Reading an antibody interface with Ribonuclease P protein component 1

An arginine on a strand of the target stands out at this site, hydrogen-bonded to the backbone of the antibody's third heavy-chain loop, CDR-H3. The target is Ribonuclease P protein component 1 from the Asgard group, and the binder is an antibody Fv. All structures here are modelled, and every statement about binding is a prediction drawn from those models, not a measurement.

Target sequence: MTITPRNLIGHELVGLKAHVCDSRDPTLICRSGKIIGESKEMITLDTDTGNVLLPKSVCVFDITLPDRTVVRVDGEYLQGRPEDRLKKRLSRRW

Starting antibody: VH: EVQLVESGAEVKKPGSSVKVSCKASGYSFTSYSYHWVRQAPGQGLEWMGGITPSTGKAYYAQKFQGRVTITADESTSTAYMELSSLRSEDTAVYYCARPDQSVGNGLLVWGQGTTVTVSS VL: QSALTQPASVSGSLGQSVTISCTGTSSNIGGYFGVSWYQQHPGKAPNLMIYETNRQPGVSNRFSGSKSGNTASLTISGLQAEDEADYYCSSFDSSKGLVFGGGTKLTVL

Predicted complex (target, then binder):
Amino acid sequence: MTITPRNLIGHELVGLKAHVCDSRDPTLICRSGKIIGESKEMITLDTDTGNVLLPKSVCVFDITLPDRTVVRVDGEYLQGRPEDRLKKRLSRRW
Amino acid sequence: EVQLVESGAEVKKPGSSVKVSCKASGYSFTSYSYHWVRQAPGQGLEWMGGITPSTGKAYYAQKFQGRVTITADESTSTAYMELSSLRSEDTAVYYCARPDQSVGNGLLVWGQGTTVTVSS
Amino acid sequence: QSALTQPASVSGSLGQSVTISCTGTSSNIGGYFGVSWYQQHPGKAPNLMIYETNRQPGVSNRFSGSKSGNTASLTISGLQAEDEADYYCSSFDSSKGLVFGGGTKLTVL
């Protein structure tokens, strides 16, 4: 299925580009790269200078879809597996 | 290469303010966040806050909320930290620093430090 | 006072190994937040050496970092005179923001 802003929450994120546009930890802001790993609570980015592990719950991500659409997602709504995320209330449309 | 250069040492009286500058060079200023860390004589390192120039948003450690103002000027690639109502306990070296893409919470590039002395 | 606890000093002879500990809590080191190590020589700014187990470019493989539970460790093998410095750990704390250990003075005998 083609990934869209509507189904992003329930989709696996590996392979998409992400940028940290905001964070409770200000040192994590402006990180950018390809998502190469995802656990229940963490996202791993492949950046220009190596890999970084980012806590979902403390970051806000700009995620670029294959059609080049950019979706801003509060990482609290990316916690858990894709199927479990579809059951949670979304705070904002894209 | 990449560097952060801070303004010169300051001697201040209690109750006054100080504004320290931090000029970035060798890379795109807006690609990173900038953070202020101070070190009192014989003491450890203490994070004061930071700023993301691309959004203009500043962040403050609770201890300094209300006394510190952190700003950035994109046109001059310079971050600023202003500390008001100075006390003798504010005598310290003030560093600016920034992370890199892969260092997690680590601060990779540091300024040389600005010594601020508060004495009557 | 520091959120992260380090020994005040450690010492070792040339060529020996030393380990500097950094103990925090589940709200920082024991959680999902990484640990950074800095070396600081007198009169100089801190120099980032390691994030977790990843050495920064130009940092000797004599330096290694590890973590178990709430405690991180910096190990320096093959001690050299220039390793004599202050060493700080740091991490992110969920309630306090960026936090540093109190620092450890390494003396090379």

Residues are numbered sequentially along each chain, not by an antibody numbering scheme. Each variant is made from the best design so far, called the baseline, and is compared with it.

The first variant is light-chain Y32->N, in CDR-L1, where the tyrosine lies against target E41 and hydrogen-bonds to it. Predicted affinity is higher, and the edit enters the baseline. The asparagine leaves E41 and only grazes target M42 and P55, so the contacts do not explain the gain. A hydrogen bond in a model is no proof that the residue making it is the best choice.

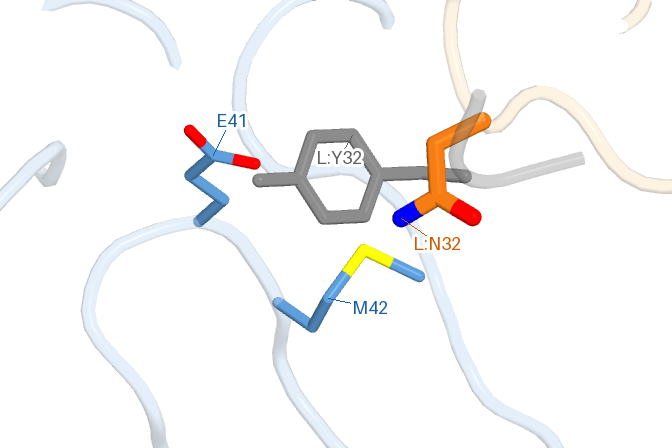
Light-chain Y32->N near target E41 and M42, with the old side chain in gray, the new one in orange and the target's residues in blue. Only one of the repeated predictions is pictured each time, with dashes for its possible hydrogen bonds; the text counts only contacts that most of the models share.

Heavy-chain S102->F changes a CDR-H3 serine that nestles against target T49 and G50, hydrogen-bonding to T49 through both its backbone and its hydroxyl. Predicted affinity is far lower, and the serine stays. The variant cannot be placed on the target with confidence. A plausible reading is that a phenyl ring needs more room than this close approach allows.

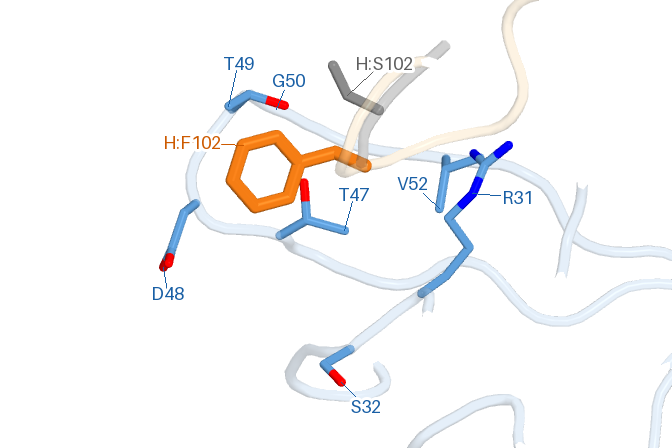
Heavy-chain S102->F, laid onto the earlier design's pose, with target R31, T47, T49, G50 and V52.

Heavy-chain S102->R replaces the same serine, beside target T49 and G50, with a long, flexible, positively charged side chain. The edit is predicted to be very harmful and is dropped. Again no reliable model of the complex emerges. Arginine and phenylalanine differ greatly in chemistry, so their shared bulk is the likelier cause, although both also remove the hydroxyl.

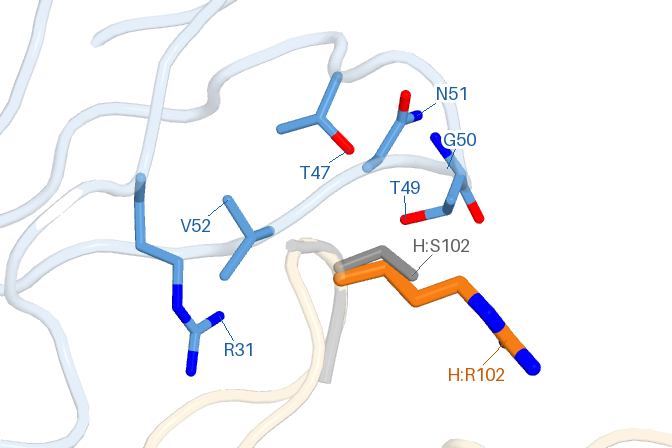
Heavy-chain S102->R with target R31, T47, T49, G50, N51 and V52.

The next variant pairs heavy-chain T52->V in CDR-H2 with light-chain S94->I in CDR-L3. The threonine rests on target I29, while the serine just reaches target R24. Together the edits raise predicted affinity, and both are carried forward. The valine keeps the contact with I29, and the isoleucine now lies against R24. Exchanging a hydroxyl for a methyl may suit the nonpolar I29, and isoleucine may cover the hydrocarbon stretch of R24, but neither edit can be credited separately.

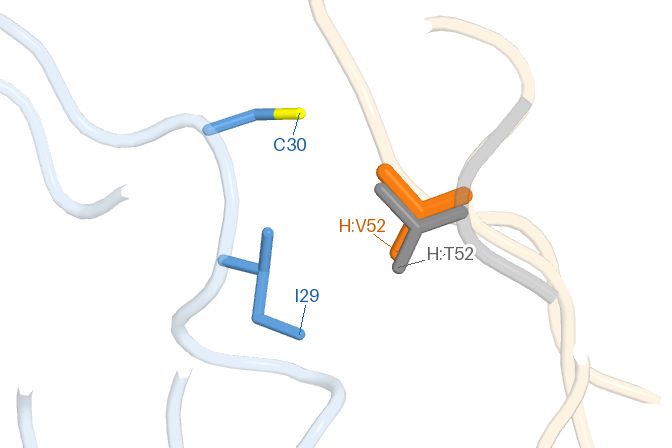
Heavy-chain T52->V beside target I29 and C30.

Heavy-chain S102->L and G104->Y come together in CDR-H3. The serine contacts target T49 and G50, and the glycine's backbone hydrogen-bonds to target R31, the arginine at the heart of the site. Predicted affinity falls steeply, so the baseline is unchanged. The modelled complex is too uncertain to show new contacts. Leucine may crowd position 102, and tyrosine may disturb a backbone shape that glycine adopts easily; either could be enough.

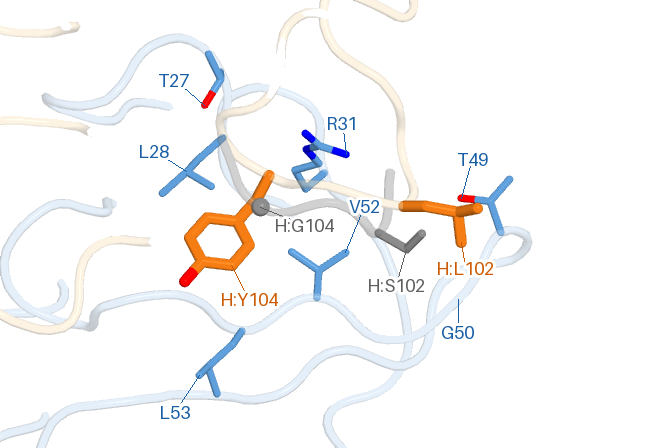
Heavy-chain S102->L and G104->Y with target T27, L28, R31, T49, G50, V52 and L53.

Heavy-chain D100->K reverses a charge in CDR-H3. The aspartate sits against target T49 and hydrogen-bonds to it, while its backbone bonds to target R31. This variant has much lower predicted affinity and is set aside. It has no dependable placement on the target. A carboxylate can accept a hydrogen bond from threonine, whereas the longer lysine side chain can only donate, which may leave the loop poorly anchored.

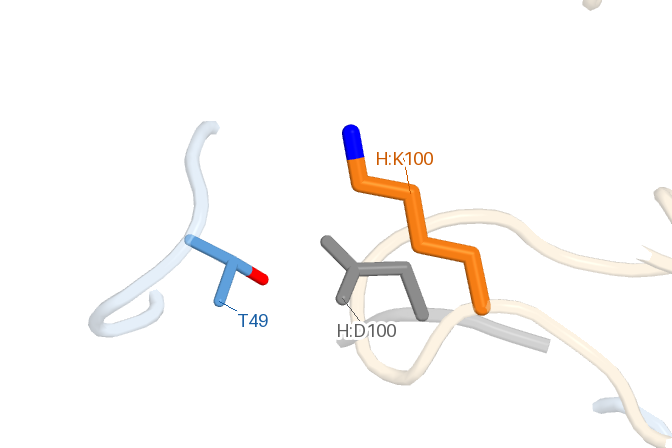
Heavy-chain D100->K beside target T49.

In CDR-H1, heavy-chain S33->T adds a methyl group to a serine that hydrogen-bonds to the backbone of target P26. The edit is predicted to be helpful and joins the baseline. The threonine gives up that bond and leans on target I29, which heavy-chain V52 and Y59 also touch. Covering more of this nonpolar side chain probably repays the loss of a bond that water could also supply.

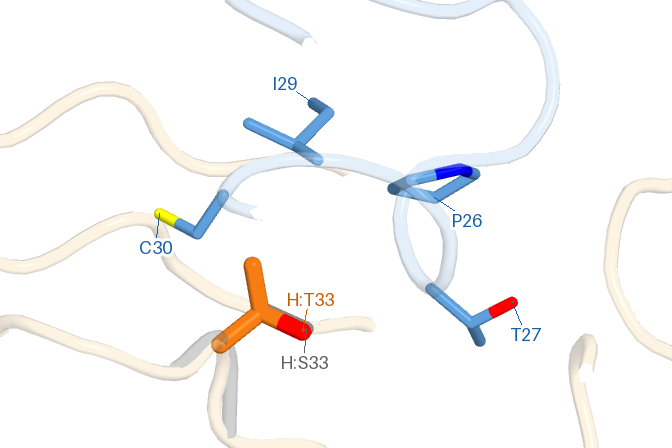
Heavy-chain S33->T with target P26, T27, I29 and C30.

Light-chain L98->V shortens a CDR-L3 leucine that only brushes target T27. Predicted affinity is about the same, and the baseline keeps leucine. The valine makes glancing contact with target D25 and T27. Neither side chain engages the target closely, which is probably why the exchange matters so little.

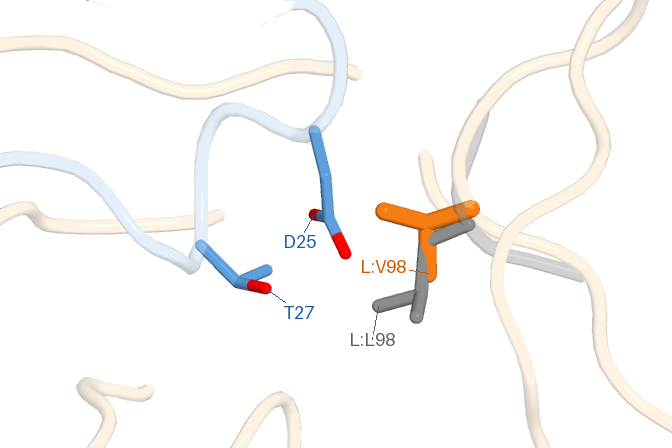
Light-chain L98->V near target D25 and T27.

Light-chain F33->R alters CDR-L1, where the phenylalanine ring rests against target V58. Predicted affinity is lower, so the edit is left behind. The arginine finds no lasting partner on the target, and a hydrogen bond that the baseline makes from the backbone of light-chain I94 to target R24 disappears. A valine offers nothing to a charged group, so the lost nonpolar contact is a likely cause, perhaps along with a shift in CDR-L3.

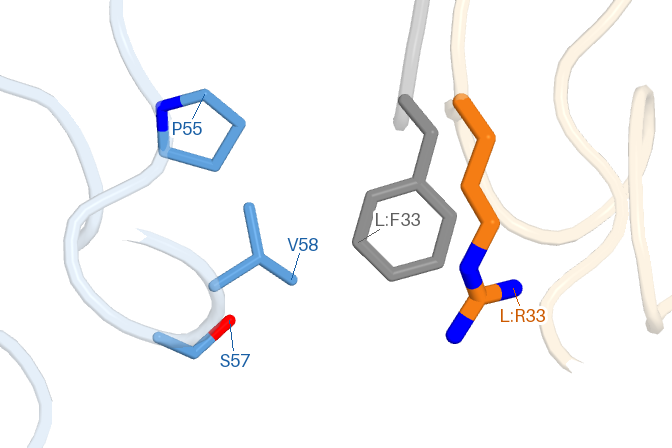
Light-chain F33->R with target P55, S57 and V58.

Light-chain F92->L replaces a CDR-L3 ring that lies across target R24 and D25. The change is predicted to be harmful and is not kept. Leucine still touches both residues and also reaches target V58, while heavy-chain P99 gains contact with target R31. These contacts alone do not account for the decline. A flat ring may simply fit the R24 and D25 surface better than a branched side chain does.

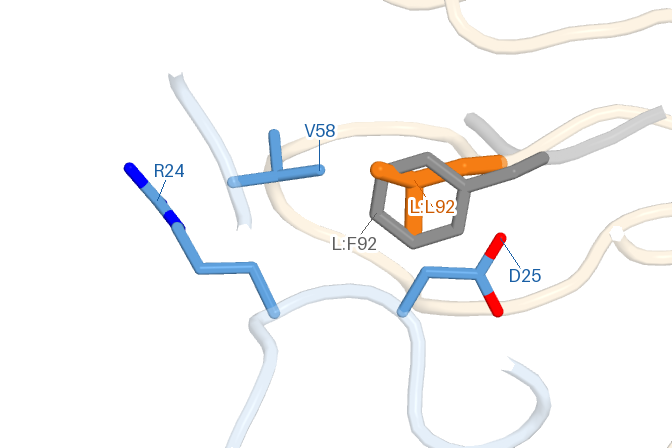
Light-chain F92->L with target R24, D25 and V58.

Heavy-chain D100->Y puts an aromatic residue in place of the aspartate that bonds to target T49 by its side chain and to target R31 by its backbone. Predicted affinity drops sharply, and aspartate remains. The tyrosine loses T49 and only skims R31; a new hydrogen bond from light-chain N32 to target E41 does not make up the difference. Together with the lysine variant, this suggests that position 100 needs a short hydrogen-bond acceptor, though size and charge have not been separated.

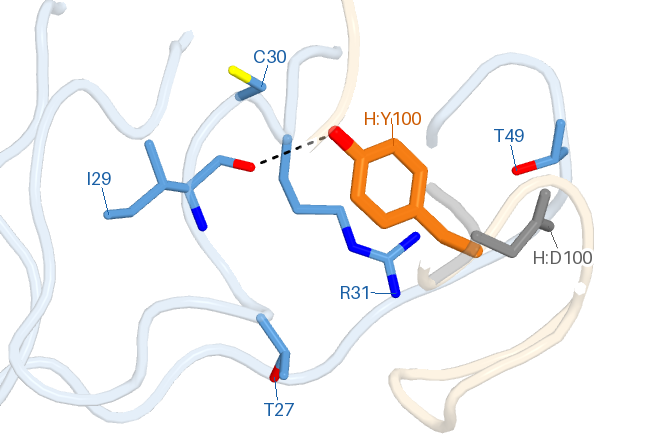
Heavy-chain D100->Y with target T27, I29, C30, R31 and T49.

Heavy-chain H35->D changes a CDR-H1 histidine that presses against target P26 and T27. It is predicted to be strongly harmful, and the baseline stands. The aspartate hardly reaches T27. Elsewhere, heavy-chain W47 loses contact with target P26, heavy-chain N105 loses its hydrogen bond to target D25, and light-chain I94 loses its backbone bond to target R24. A shorter, negative side chain may both leave a gap and repel D25, loosening the hold on this whole stretch.

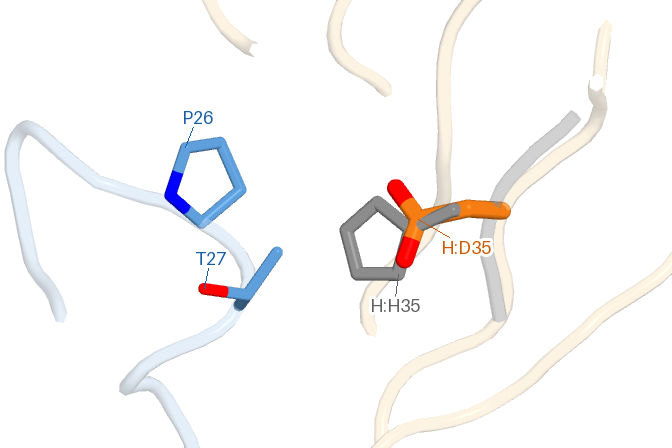
Heavy-chain H35->D beside target P26 and T27.

Light-chain F33->Y adds a hydroxyl to the ring that meets target V58. The edit is predicted to be harmless but brings no clear gain, so phenylalanine stays. Tyrosine preserves the contact with V58. Set beside the arginine variant, this suggests that the ring does the useful work and that there is room for a polar group at its tip.

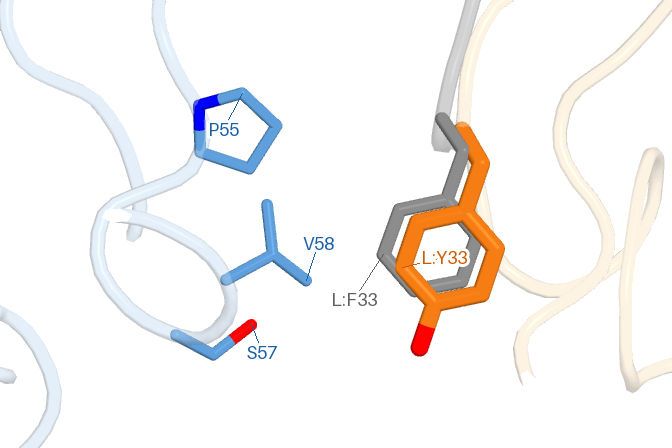
Light-chain F33->Y with target P55, S57 and V58.

Heavy-chain S102->A removes the hydroxyl that hydrogen-bonds to the side chain and backbone of target T49. Predicted affinity is essentially unchanged, and the baseline retains serine. Alanine keeps the bond from its own backbone to T49 and still fits against target T49 and G50. The hydroxyl therefore looks dispensable. Small size is the property that best explains why serine and alanine are accepted while the variants carrying phenylalanine, arginine or leucine fare badly, though leucine came with another edit.

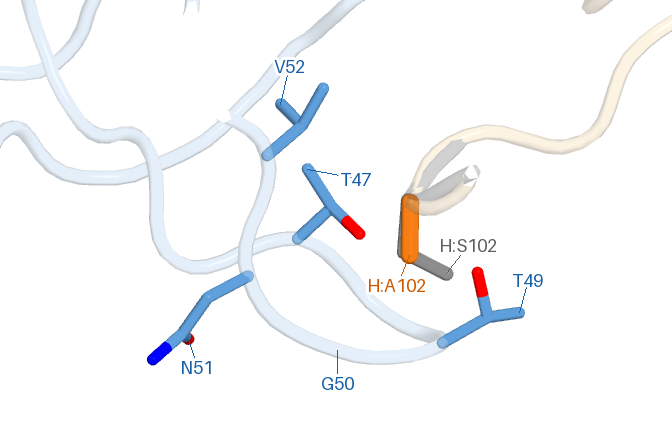
Heavy-chain S102->A with target T47, T49, G50, N51 and V52.

Another variant combines heavy-chain K57->V in CDR-H2 with light-chain F92->V. The lysine forms a salt bridge with target D22, and the phenylalanine covers target R24 and D25. Predicted affinity is far lower, and neither edit is kept. Heavy-chain V57 has no consistent target contact, and light-chain V92 touches only D25. The hydrogen bonds from heavy-chain N105 to D25 and from light-chain I94 to R24 vanish, although the backbone of heavy-chain V103 gains one to target R31 and light-chain F33 now meets D25. Losing the salt bridge and losing the ring may both contribute, in unknown shares.

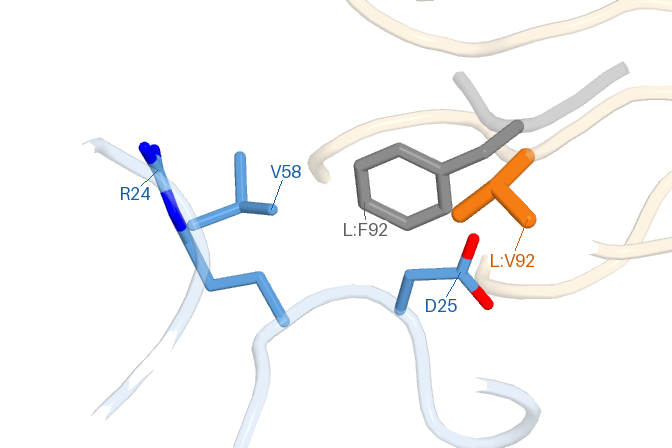
Light-chain F92->V with target R24, D25 and V58.

Light-chain F92->H puts a smaller, polar ring where phenylalanine meets target R24 and D25. The result is lower predicted affinity, so phenylalanine is retained. Histidine touches both residues and adds a hydrogen bond to the backbone of R24, but light-chain I94 loses its own bond to R24 and heavy-chain W47 parts from target P26. Since leucine also falls short, the position seems to favor a side chain that is at once large, flat and nonpolar.

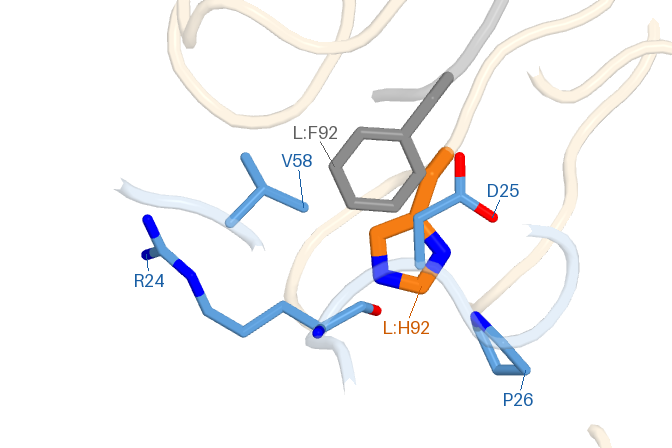
Light-chain F92->H with target R24, D25, P26 and V58.

Heavy-chain Q101->S and V103->T are made together in CDR-H3. The glutamine hydrogen-bonds to the backbone of target C30 and S32, bonds through its own backbone to target R31, and lies against R31 and target T47; the valine only grazes R31. Predicted affinity holds about level, and the baseline is unchanged. The serine keeps the backbone bond and the T47 contact and finds a hydrogen bond to target D48, while the threonine remains at the fringe of R31. Heavy-chain P99 and N105 gain contacts with target R31 and T27, respectively. The new interactions may offset those lost with glutamine.

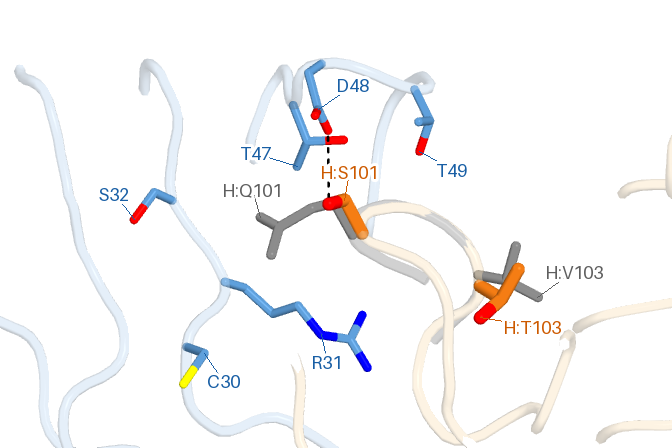
Heavy-chain Q101->S and V103->T with target C30, R31, S32, T47, D48 and T49.

Heavy-chain Y32->F takes the hydroxyl off a CDR-H1 tyrosine that has only faint contact with target C30. The edit is predicted to be neutral and is not adopted. Phenylalanine touches C30 just as lightly, which suggests that the hydroxyl does little at the interface.

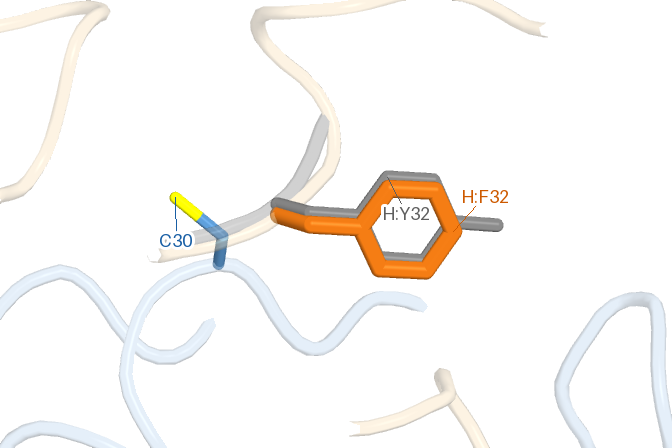
Heavy-chain Y32->F beside target C30.

The best design overall carries heavy-chain S33->T and T52->V with light-chain Y32->N and S94->I. Its predicted affinity is far higher than that of the starting antibody, and its interface is modelled with confidence.

Final antibody: VH: EVQLVESGAEVKKPGSSVKVSCKASGYSFTSYTYHWVRQAPGQGLEWMGGIVPSTGKAYYAQKFQGRVTITADESTSTAYMELSSLRSEDTAVYYCARPDQSVGNGLLVWGQGTTVTVSS VL: QSALTQPASVSGSLGQSVTISCTGTSSNIGGNFGVSWYQQHPGKAPNLMIYETNRQPGVSNRFSGSKSGNTASLTISGLQAEDEADYYCSSFDISKGLVFGGGTKLTVL

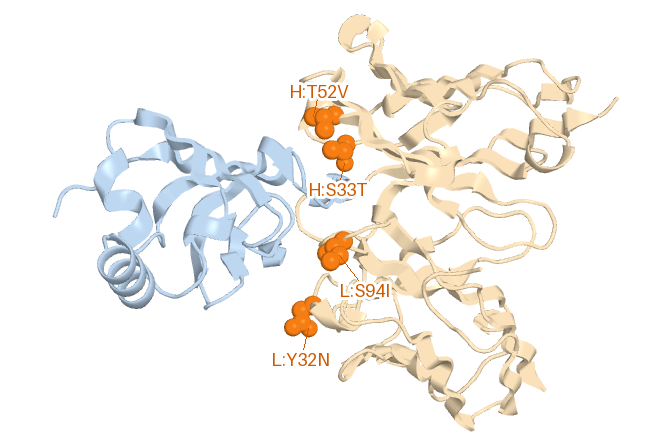
The whole final complex, with the target in pale blue, the antibody in pale orange and the side chains that differ from the start as orange spheres.

The predictions favor a binder whose CDR-H3 can lie close to target R31 and T49, where much of the hydrogen bonding comes from the antibody's backbone. That means aspartate at heavy-chain 100 and a small residue, serine or alanine, at heavy-chain 102. Glycine is the cautious choice at heavy-chain 104, which was changed only in a pair. Heavy-chain 101 and 103 are more forgiving, accepting serine and threonine together.

Along the target stretch from D22 to I29, the models favor close, largely nonpolar contact with polar bonds around it. Heavy-chain T33, V52 and Y59 gather around target I29, heavy-chain H35 covers target P26 and T27, and heavy-chain W47 also meets P26. Heavy-chain K57 and Y59 bond to target D22, and heavy-chain N105 to target D25, though their separate worth is untested. On the light chain, the favored residues are phenylalanine at 92 against target R24 and D25, an aromatic ring at 33 against target V58, and asparagine over tyrosine at 32. Light-chain I94, beside target R24, is favored in company with heavy-chain V52.

The changes predicted to weaken binding are bulk at heavy-chain 102, lysine or tyrosine at heavy-chain 100, aspartate at heavy-chain 35, arginine at light-chain 33 and smaller substitutes for light-chain F92. Conservative edits at lightly engaged positions, such as heavy-chain 32 and light-chain 98, are expected to do little. Across this site, the predictions favor a side chain of fitting size and shape over one that merely adds a hydrogen bond.